Fitting a minibinder to TcrX

A tyrosine on a helix of TcrX, a putative bacterial transcriptional regulatory protein, marks one end of the site explored here. From it, a hydrophobic strip runs toward a cluster of aspartates. Our 66-residue minibinder lays its second helix along that strip. Every structure and outcome below comes from computer prediction, with nothing measured in a lab.

Target sequence: MHDMSSVPPAAGVTSRRILVVDDSVDGAQAMALLLKYDGHDTRTAHNGCEAVAEARAFIPEVVFLDIGLPDKNGYEVARELRSDPSLRDVVLVALTGWGTDEDRRKSKEAGFDHHFVKPVDVDAVESMLRNLDRAPTPS

Starting binder: PNDEEYTEMKREITELIDIAFDALRRSGSEEIRGAAIKAIWYLVQTRGLLQKGQERARRAARAAAQ

Backbone model:
Amino acid sequence: MHDMSSVPPAAGVTSRRILVVDDSVDGAQAMALLLKYDGHDTRTAHNGCEAVAEARAFIPEVVFLDIGLPDKNGYEVARELRSDPSLRDVVLVALTGWGTDEDRRKSKEAGFDHHFVKPVDVDAVESMLRNLDRAPTPS
Amino acid sequence: PNDEEYTEMKREITELIDIAFDALRRSGSEEIRGAAIKAIWYLVQTRGLLQKGQERARRAARAAAQ
Repeated sequence: MHDMSSVPPAAGVTSRRILVVDDSVDGAQAMALLLKYDGHDTRTAHNGCEAVAEARAFIPEVVFLDIGLPDKNGYEVARELRSDPSLRDVVLVALTGWGTDEDRRKSKEAGFDHHFVKPVDVDAVESMLRNLDRAPTPS
Repeated sequence: PNDEEYTEMKREITELIDIAFDALRRSGSEEIRGAAIKAIWYLVQTRGLLQKGQERARRAARAAAQ
């Protein structure tokens, strides 16, 4: 039996700093578990204020953000993250209960790079993260 | 579904989550651990949807009683 934790990662596997923002503690923890299992350095936040504070401390490369936060509109959180020079290049991923054209337009206007409708498909998340690894070699 | 049915469905989903966590903790197989983690992710999302459905139904019932 091969245990991936005891074998060096295959070439091309990139660990990323990822922040998961969801007011559902169980939801954030389950997604963080998936991402940690995939080899990522993952932290969680459960409201908008925590999300901004943690992002400034952790400097994540990717943020998964549930739009329906209790203390701040998730679009407001995204705009705040984009306004911080140290976080402007972060990949922002919206998690929403609705996928209407208006919801997608609002997400794009707030600065989200990707938008997933719940229930979020694991394969879609993993595929999106793999595509970040395909940046061209500089030379 | 009525309120009792929502509560029972959430309980049943929680039992499945617990089973999947047990499989995750006990397995040395990467394949089984991966499947368990994915199952937990989908089950937790399902329970969240049931909770929101129950809250909506409770709110509607209170409004109808006034």

Each design mutates the best binder so far, called the parent. Mutations lie in the binder's second helix unless noted.

What does Ile40Val do? Predicted affinity falls. Isoleucine grazes the target's Ala30 and Leu33, while the shorter valine reaches only Ala30, suggesting that even light packing counts.

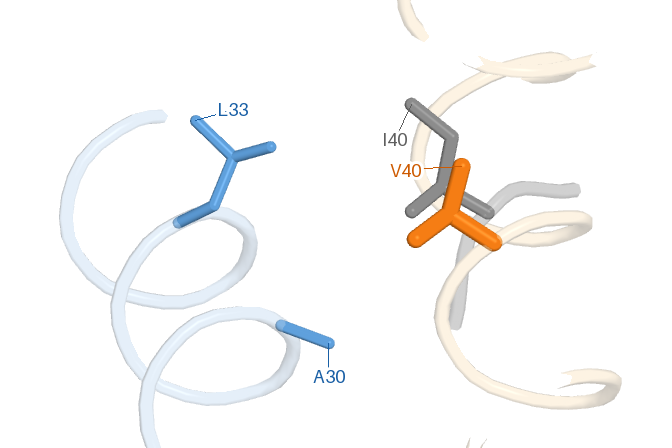
Ile40Val beside the target's Ala30 and Leu33, with the old side chain gray, the new one orange and target residues blue. Each close-up shows one of several predicted models, with close polar atoms joined by dashes; the text counts only contacts that most of the models share.

How does Gly34Tyr fare? It ranks about level with the parent, which stays. Where glycine only brushes the target's Tyr37, tyrosine packs against Leu34 and Tyr37 and hydrogen-bonds to Glu126. The binder also shifts, perhaps offsetting these additions.

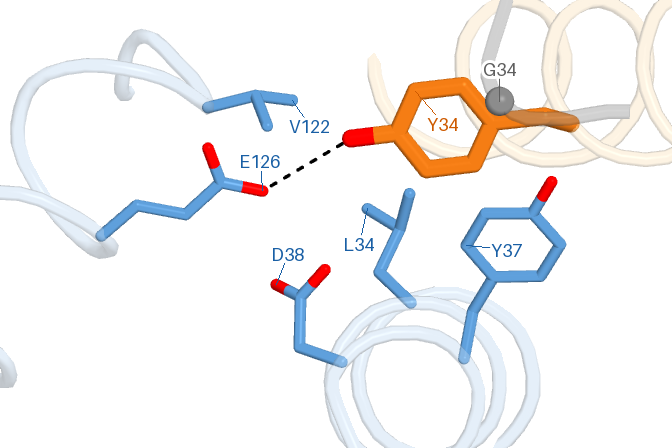
Gly34Tyr with the target's Leu34, Tyr37 and Glu126.

What about Gln45Trp? The result is a large predicted loss. Glutamine rests on the target's Pro119 and hydrogen-bonds to the Val120 backbone. With tryptophan, no reliable binding mode emerges, possibly because the ring is too bulky for this loop.

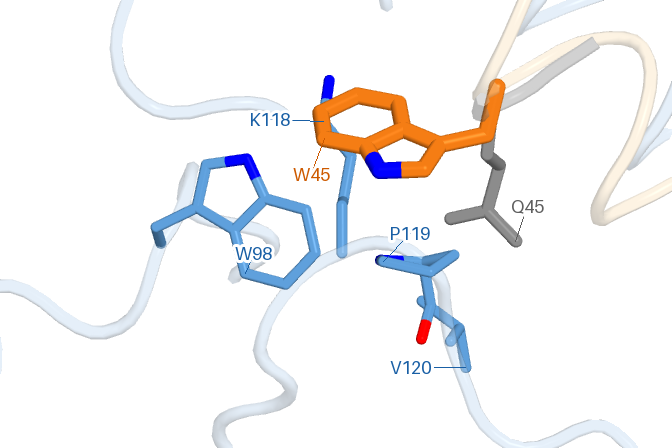
Gln45Trp near the target's Lys118, Pro119 and Val120.

Does Gly48Asp make a difference? Predicted affinity rises, and this design becomes the parent. Glycine has no lasting contact, whereas aspartate hydrogen-bonds to the target's Ser24. That bond seems to outweigh the nearby negative charge of the target's Asp22.

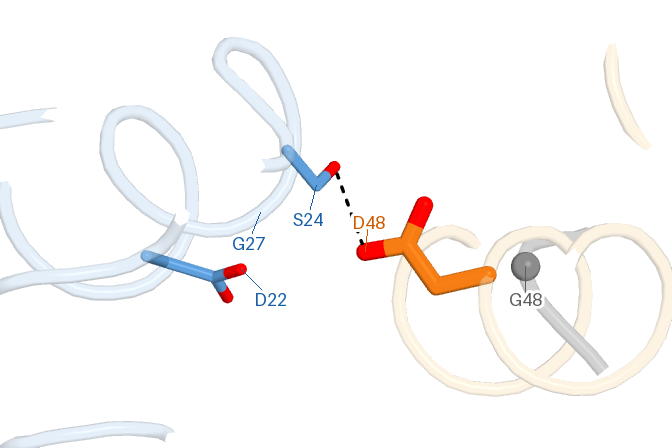
Gly48Asp with the target's Asp22, Ser24 and Gly27.

What happens with Val44Trp, Gln45Met and Leu49Tyr together? The design ranks far lower and cannot be placed with confidence. In the parent, valine packs against the target's Asp26 and Ala30, glutamine bonds to the Val120 backbone, and leucine leans on Lys118. Crowding or the loss of glutamine's amide could be responsible.

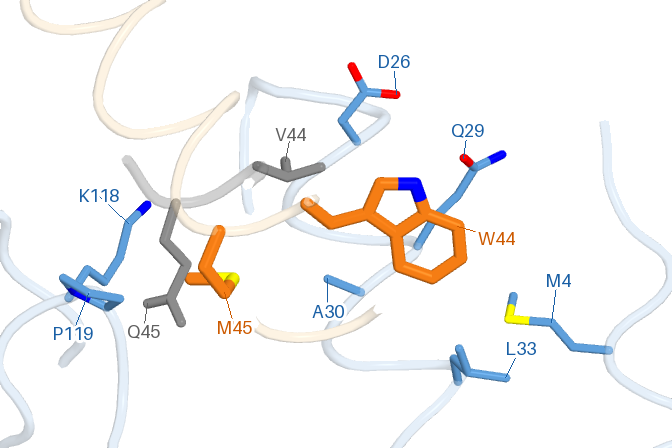
Val44Trp and Gln45Met amid the target's Asp26, Ala30, Lys118 and Pro119.

And Glu30Asp with Lys38Asn? Predicted affinity drops sharply, leaving no dependable model of the complex. The original glutamate hydrogen-bonds to the target's Tyr37, and the lysine packs on Val122. Both replacements have less reach and favor helices less, so either may contribute.

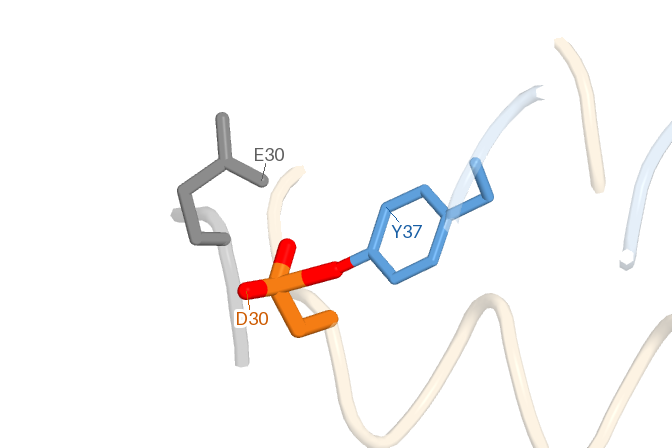
Glu30Asp beside the target's Tyr37.

How does Lys52Gln compare? It is predicted to impair binding. Lysine forms a salt bridge with the target's Asp23, while neutral glutamine finds no steady partner. Positive charge appears to suit this acidic edge.

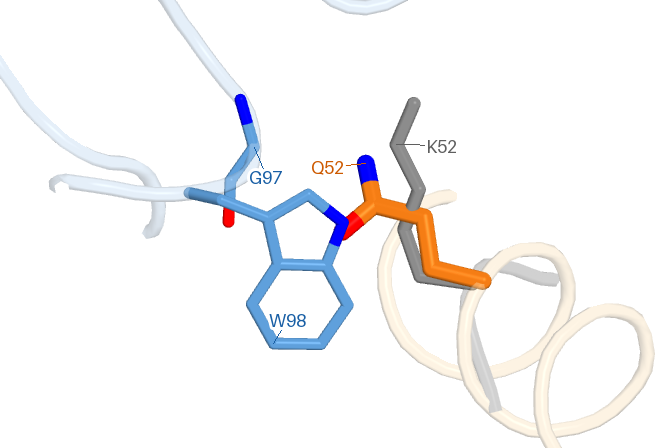
Lys52Gln near the target's Gly97 and Trp98, with the old binder overlaid on the new pose.

What comes of Trp41Tyr plus Thr46Leu? The pair gives a predicted gain and is carried forward. Tyrosine keeps tryptophan's packing on the target's Ala30, Met31 and Val122 and its bond to the Val120 backbone, while trading packing on Val120 for Leu34. Neither residue at binder position 46 holds a target contact, though leucine may stabilize the helix. Either mutation could explain the gain.

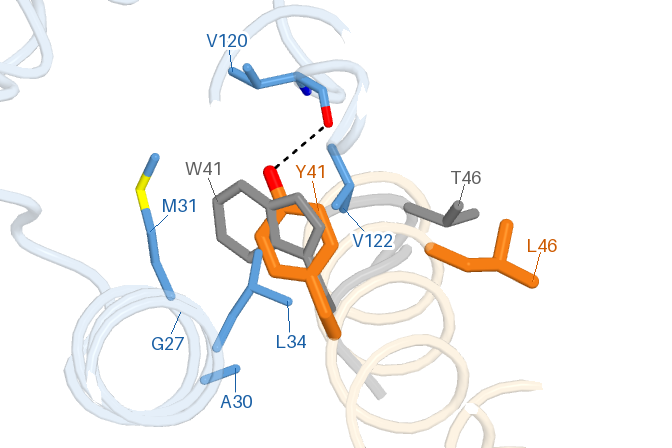
Trp41Tyr and Thr46Leu with the target's Ala30, Met31, Leu34, Val120 and Val122.

Where do Val44Pro and Leu49Met lead? To a steep predicted loss, with no trustworthy pose. The parent's valine sits on the target's Asp26 and Ala30, and its leucine now just skims Pro119. Proline disrupts a helix's backbone hydrogen bonds, making it the likelier cause.

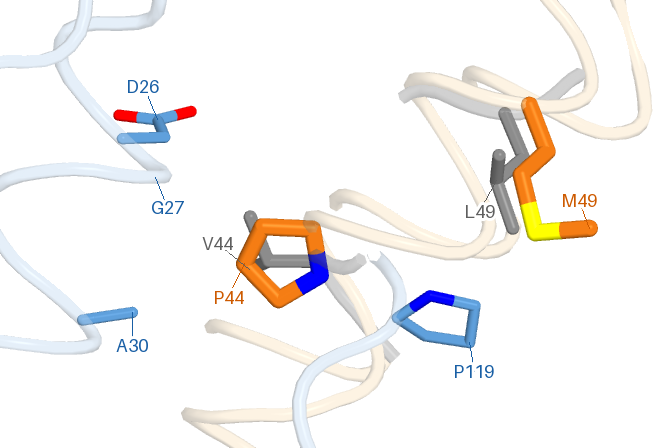
Val44Pro and Leu49Met near the target's Asp26, Ala30 and Pro119.

What if Tyr42Leu accompanies Asp48Gly? Predicted affinity is lower. Tyrosine packs on the target's Val122 and bonds to its backbone, and aspartate bonds to Ser24. Neither replacement keeps a stable contact. The reversal at binder position 48 fits aspartate's earlier benefit, but leucine's share is unknown.

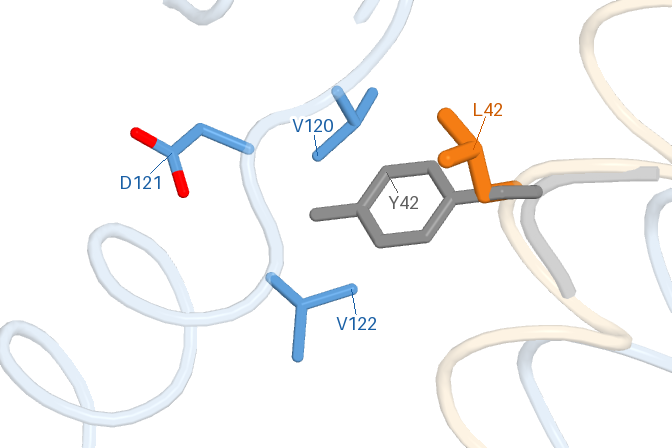
Tyr42Leu beside the target's Val120, Asp121 and Val122.

How do Arg33Trp, Tyr42Phe and first-helix Phe21Met combine? They rank lower than the parent. Tryptophan packs on the target's Val7 and Tyr37, where arginine only grazes Tyr37. However, methionine gives up the binder's hold on the target's His2 and Leu33, and the new phenylalanine loses Val122. Leucine loses it too, hinting that tyrosine's hydroxyl secures this contact.

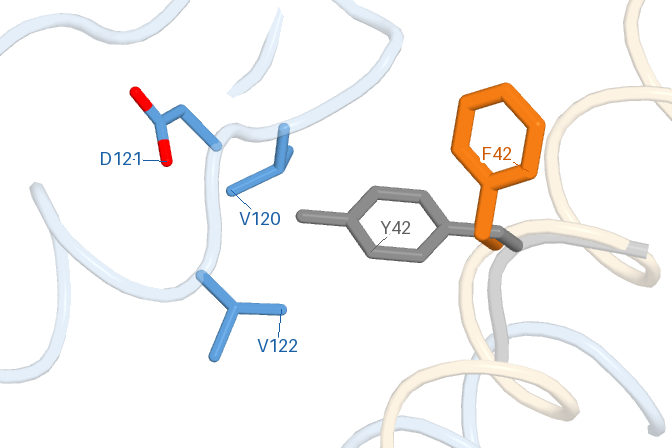
Tyr42Phe with the target's Val120, Asp121 and Val122.

What is the effect of Tyr41Gln alone? Predicted affinity falls a long way. Glutamine still bonds to the target's Val120 backbone, but leaves Ala30, Met31, Leu34 and Val122 for Pro119 and Val120. The binder shifts and loses hydrogen bonds to the target's Tyr37. Filling this hydrophobic pocket apparently matters more than the backbone bond.

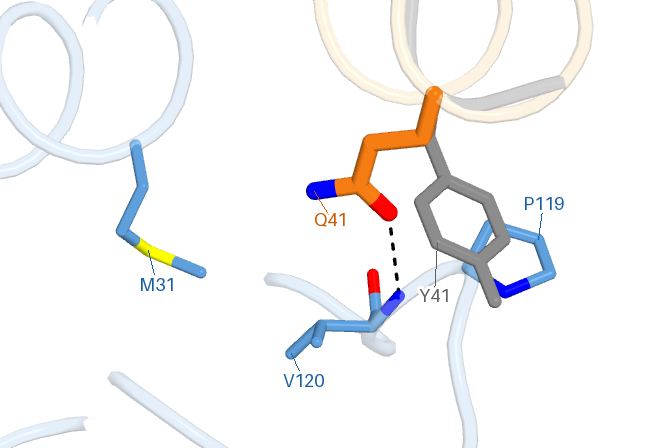
Tyr41Gln near the target's Met31, Pro119 and Val120, with the old binder overlaid on the new pose.

What do Ile37Ser, Tyr41Phe and Asp48Ala do as a set? They produce a large predicted loss. Isoleucine nestles against the target's Leu33, Leu34 and Tyr37, while serine merely brushes the latter two. Alanine drops the bond to the target's Ser24. Phenylalanine loses the Val120 backbone bond but still fills the pocket, so the other mutations look more suspect.

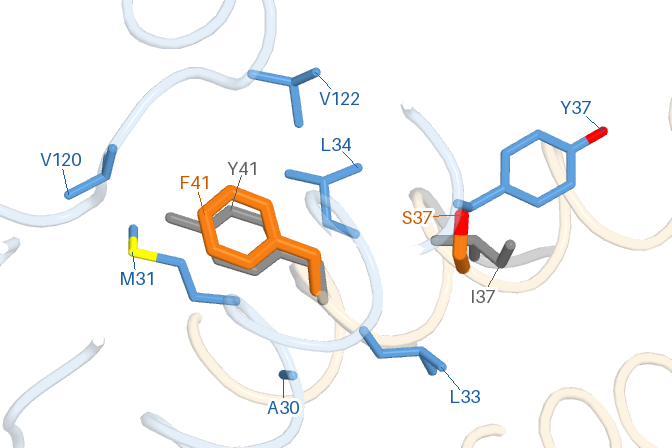
Tyr41Phe and Ile37Ser against the target's Met31, Leu33, Leu34, Tyr37 and Val122.

What about Asp48Gln with first-helix Phe21Tyr and Arg25His? Predicted affinity is much lower. Glutamine swaps aspartate's bond to the target's Ser24 for bonds to Asp22 and Lys118. Meanwhile, the first-helix positions let go of the target's His2 and Leu33, and hydrogen bonds to its Tyr37 disappear. These losses may outweigh the new bonds.

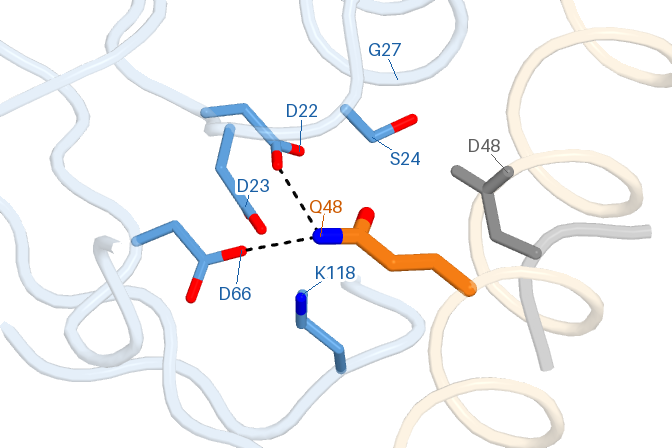
Asp48Gln with the target's Asp22, Ser24 and Lys118.

Does Glu31Arg matter? Predicted affinity is essentially unchanged, so the parent stays. Glutamate has no persistent contact, and arginine only skims the target's Ser5 and Ser6. This peripheral position seems to tolerate either charge.

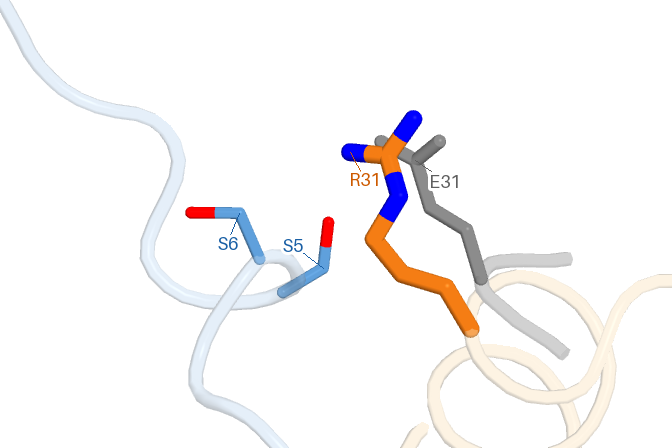
Glu31Arg near the target's Ser5 and Ser6.

How do Tyr41Arg, Tyr42Glu and first-helix Phe21Ile fare? The design ranks far lower, and its placement is uncertain. The original rings cover the target's Met31 pocket, Val122, and His2 and Leu33, respectively. Putting charges against hydrophobic surface is a plausible cause, though the mutations cannot be separated.

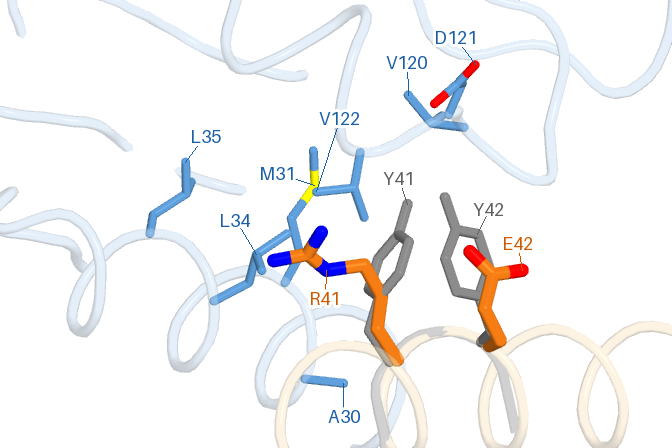
Tyr41Arg and Tyr42Glu by the target's Met31, Leu34 and Val122, with the variant overlaid on the parent's pose.

What follows from Lys38Phe and first-helix Leu24Glu? The pair is predicted to impair binding severely. Phenylalanine packs on the target's Val122 as lysine does, and glutamate presses on Leu33, which leucine only grazes. The binder shifts and loses its bond to the target's Ser24. A charge against leucine may be costly, but the contacts offer no clear explanation.

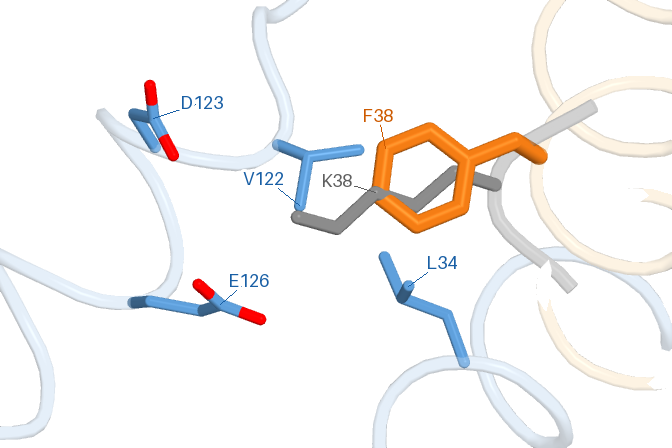
Lys38Phe with the target's Leu34, Val122 and Glu126.

And Glu30Trp, Arg33Met and Tyr41Phe together? Predicted affinity rises, making this the new parent. Tryptophan gives up glutamate's side-chain bond to the target's Tyr37, keeps the backbone bond, and packs against Met4, Val7 and Tyr37. Methionine, like arginine, only brushes that tyrosine. Phenylalanine fills the pocket without bonding to the target's Val120 backbone, and the binder's Gln45 regains its bond there. Extra hydrophobic burial may explain the gain, though no single mutation can be credited.

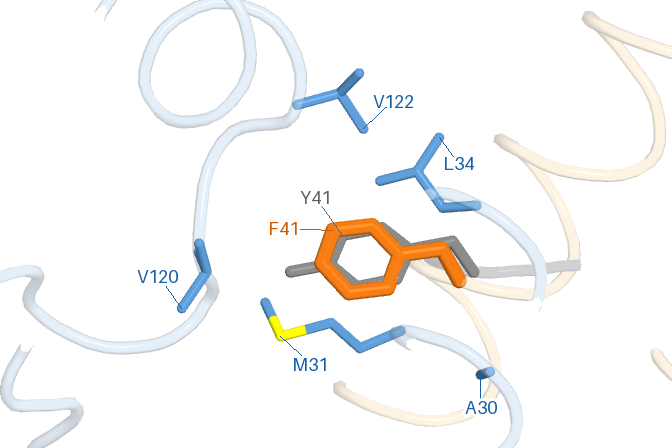
Tyr41Phe among the target's Ala30, Met31, Leu34, Val120 and Val122.

That design is the best overall. It carries Glu30Trp, Arg33Met, Trp41Phe, Thr46Leu and Gly48Asp relative to the start, ranks far higher, and has a confidently predicted interface.

Final binder: PNDEEYTEMKREITELIDIAFDALRRSGSWEIMGAAIKAIFYLVQLRDLLQKGQERARRAARAAAQ

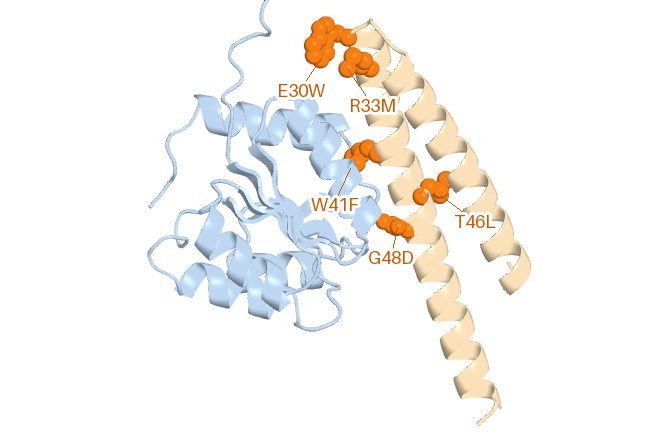
The final complex, with the target pale blue, the binder pale orange and side chains that differ from the start as orange spheres.

So what does TcrX want? The predictions favor a helix with a hydrophobic center: an aromatic ring at binder position 41, in the pocket formed by the target's Ala30, Met31, Leu34, Val120 and Val122, supported by isoleucines at binder positions 37 and 40 and a compact valine at 44. Tryptophan at binder position 30 fits the end around the target's Tyr37.

Along the edges, the predictions favor specific partners. The binder's Lys38 and Tyr42 cover the target's Val122, with the tyrosine also bonding to Asp121 and the Val122 backbone. The binder's Gln45 meets the target's Val120 backbone, its Arg47 pairs with Asp26, and its Asp48 bonds to Ser24. Lysine is preferred to glutamine at binder position 52, although its salt bridge is not a feature of the final model.

The predictions disfavor glutamine at binder position 41 and tryptophan at 45. Less certainly, since these come with other mutations, they argue against charges at 41 and 42, serine at 37, and proline or tryptophan at 44. Added contacts alone do not guarantee a predicted gain, especially when the binder shifts.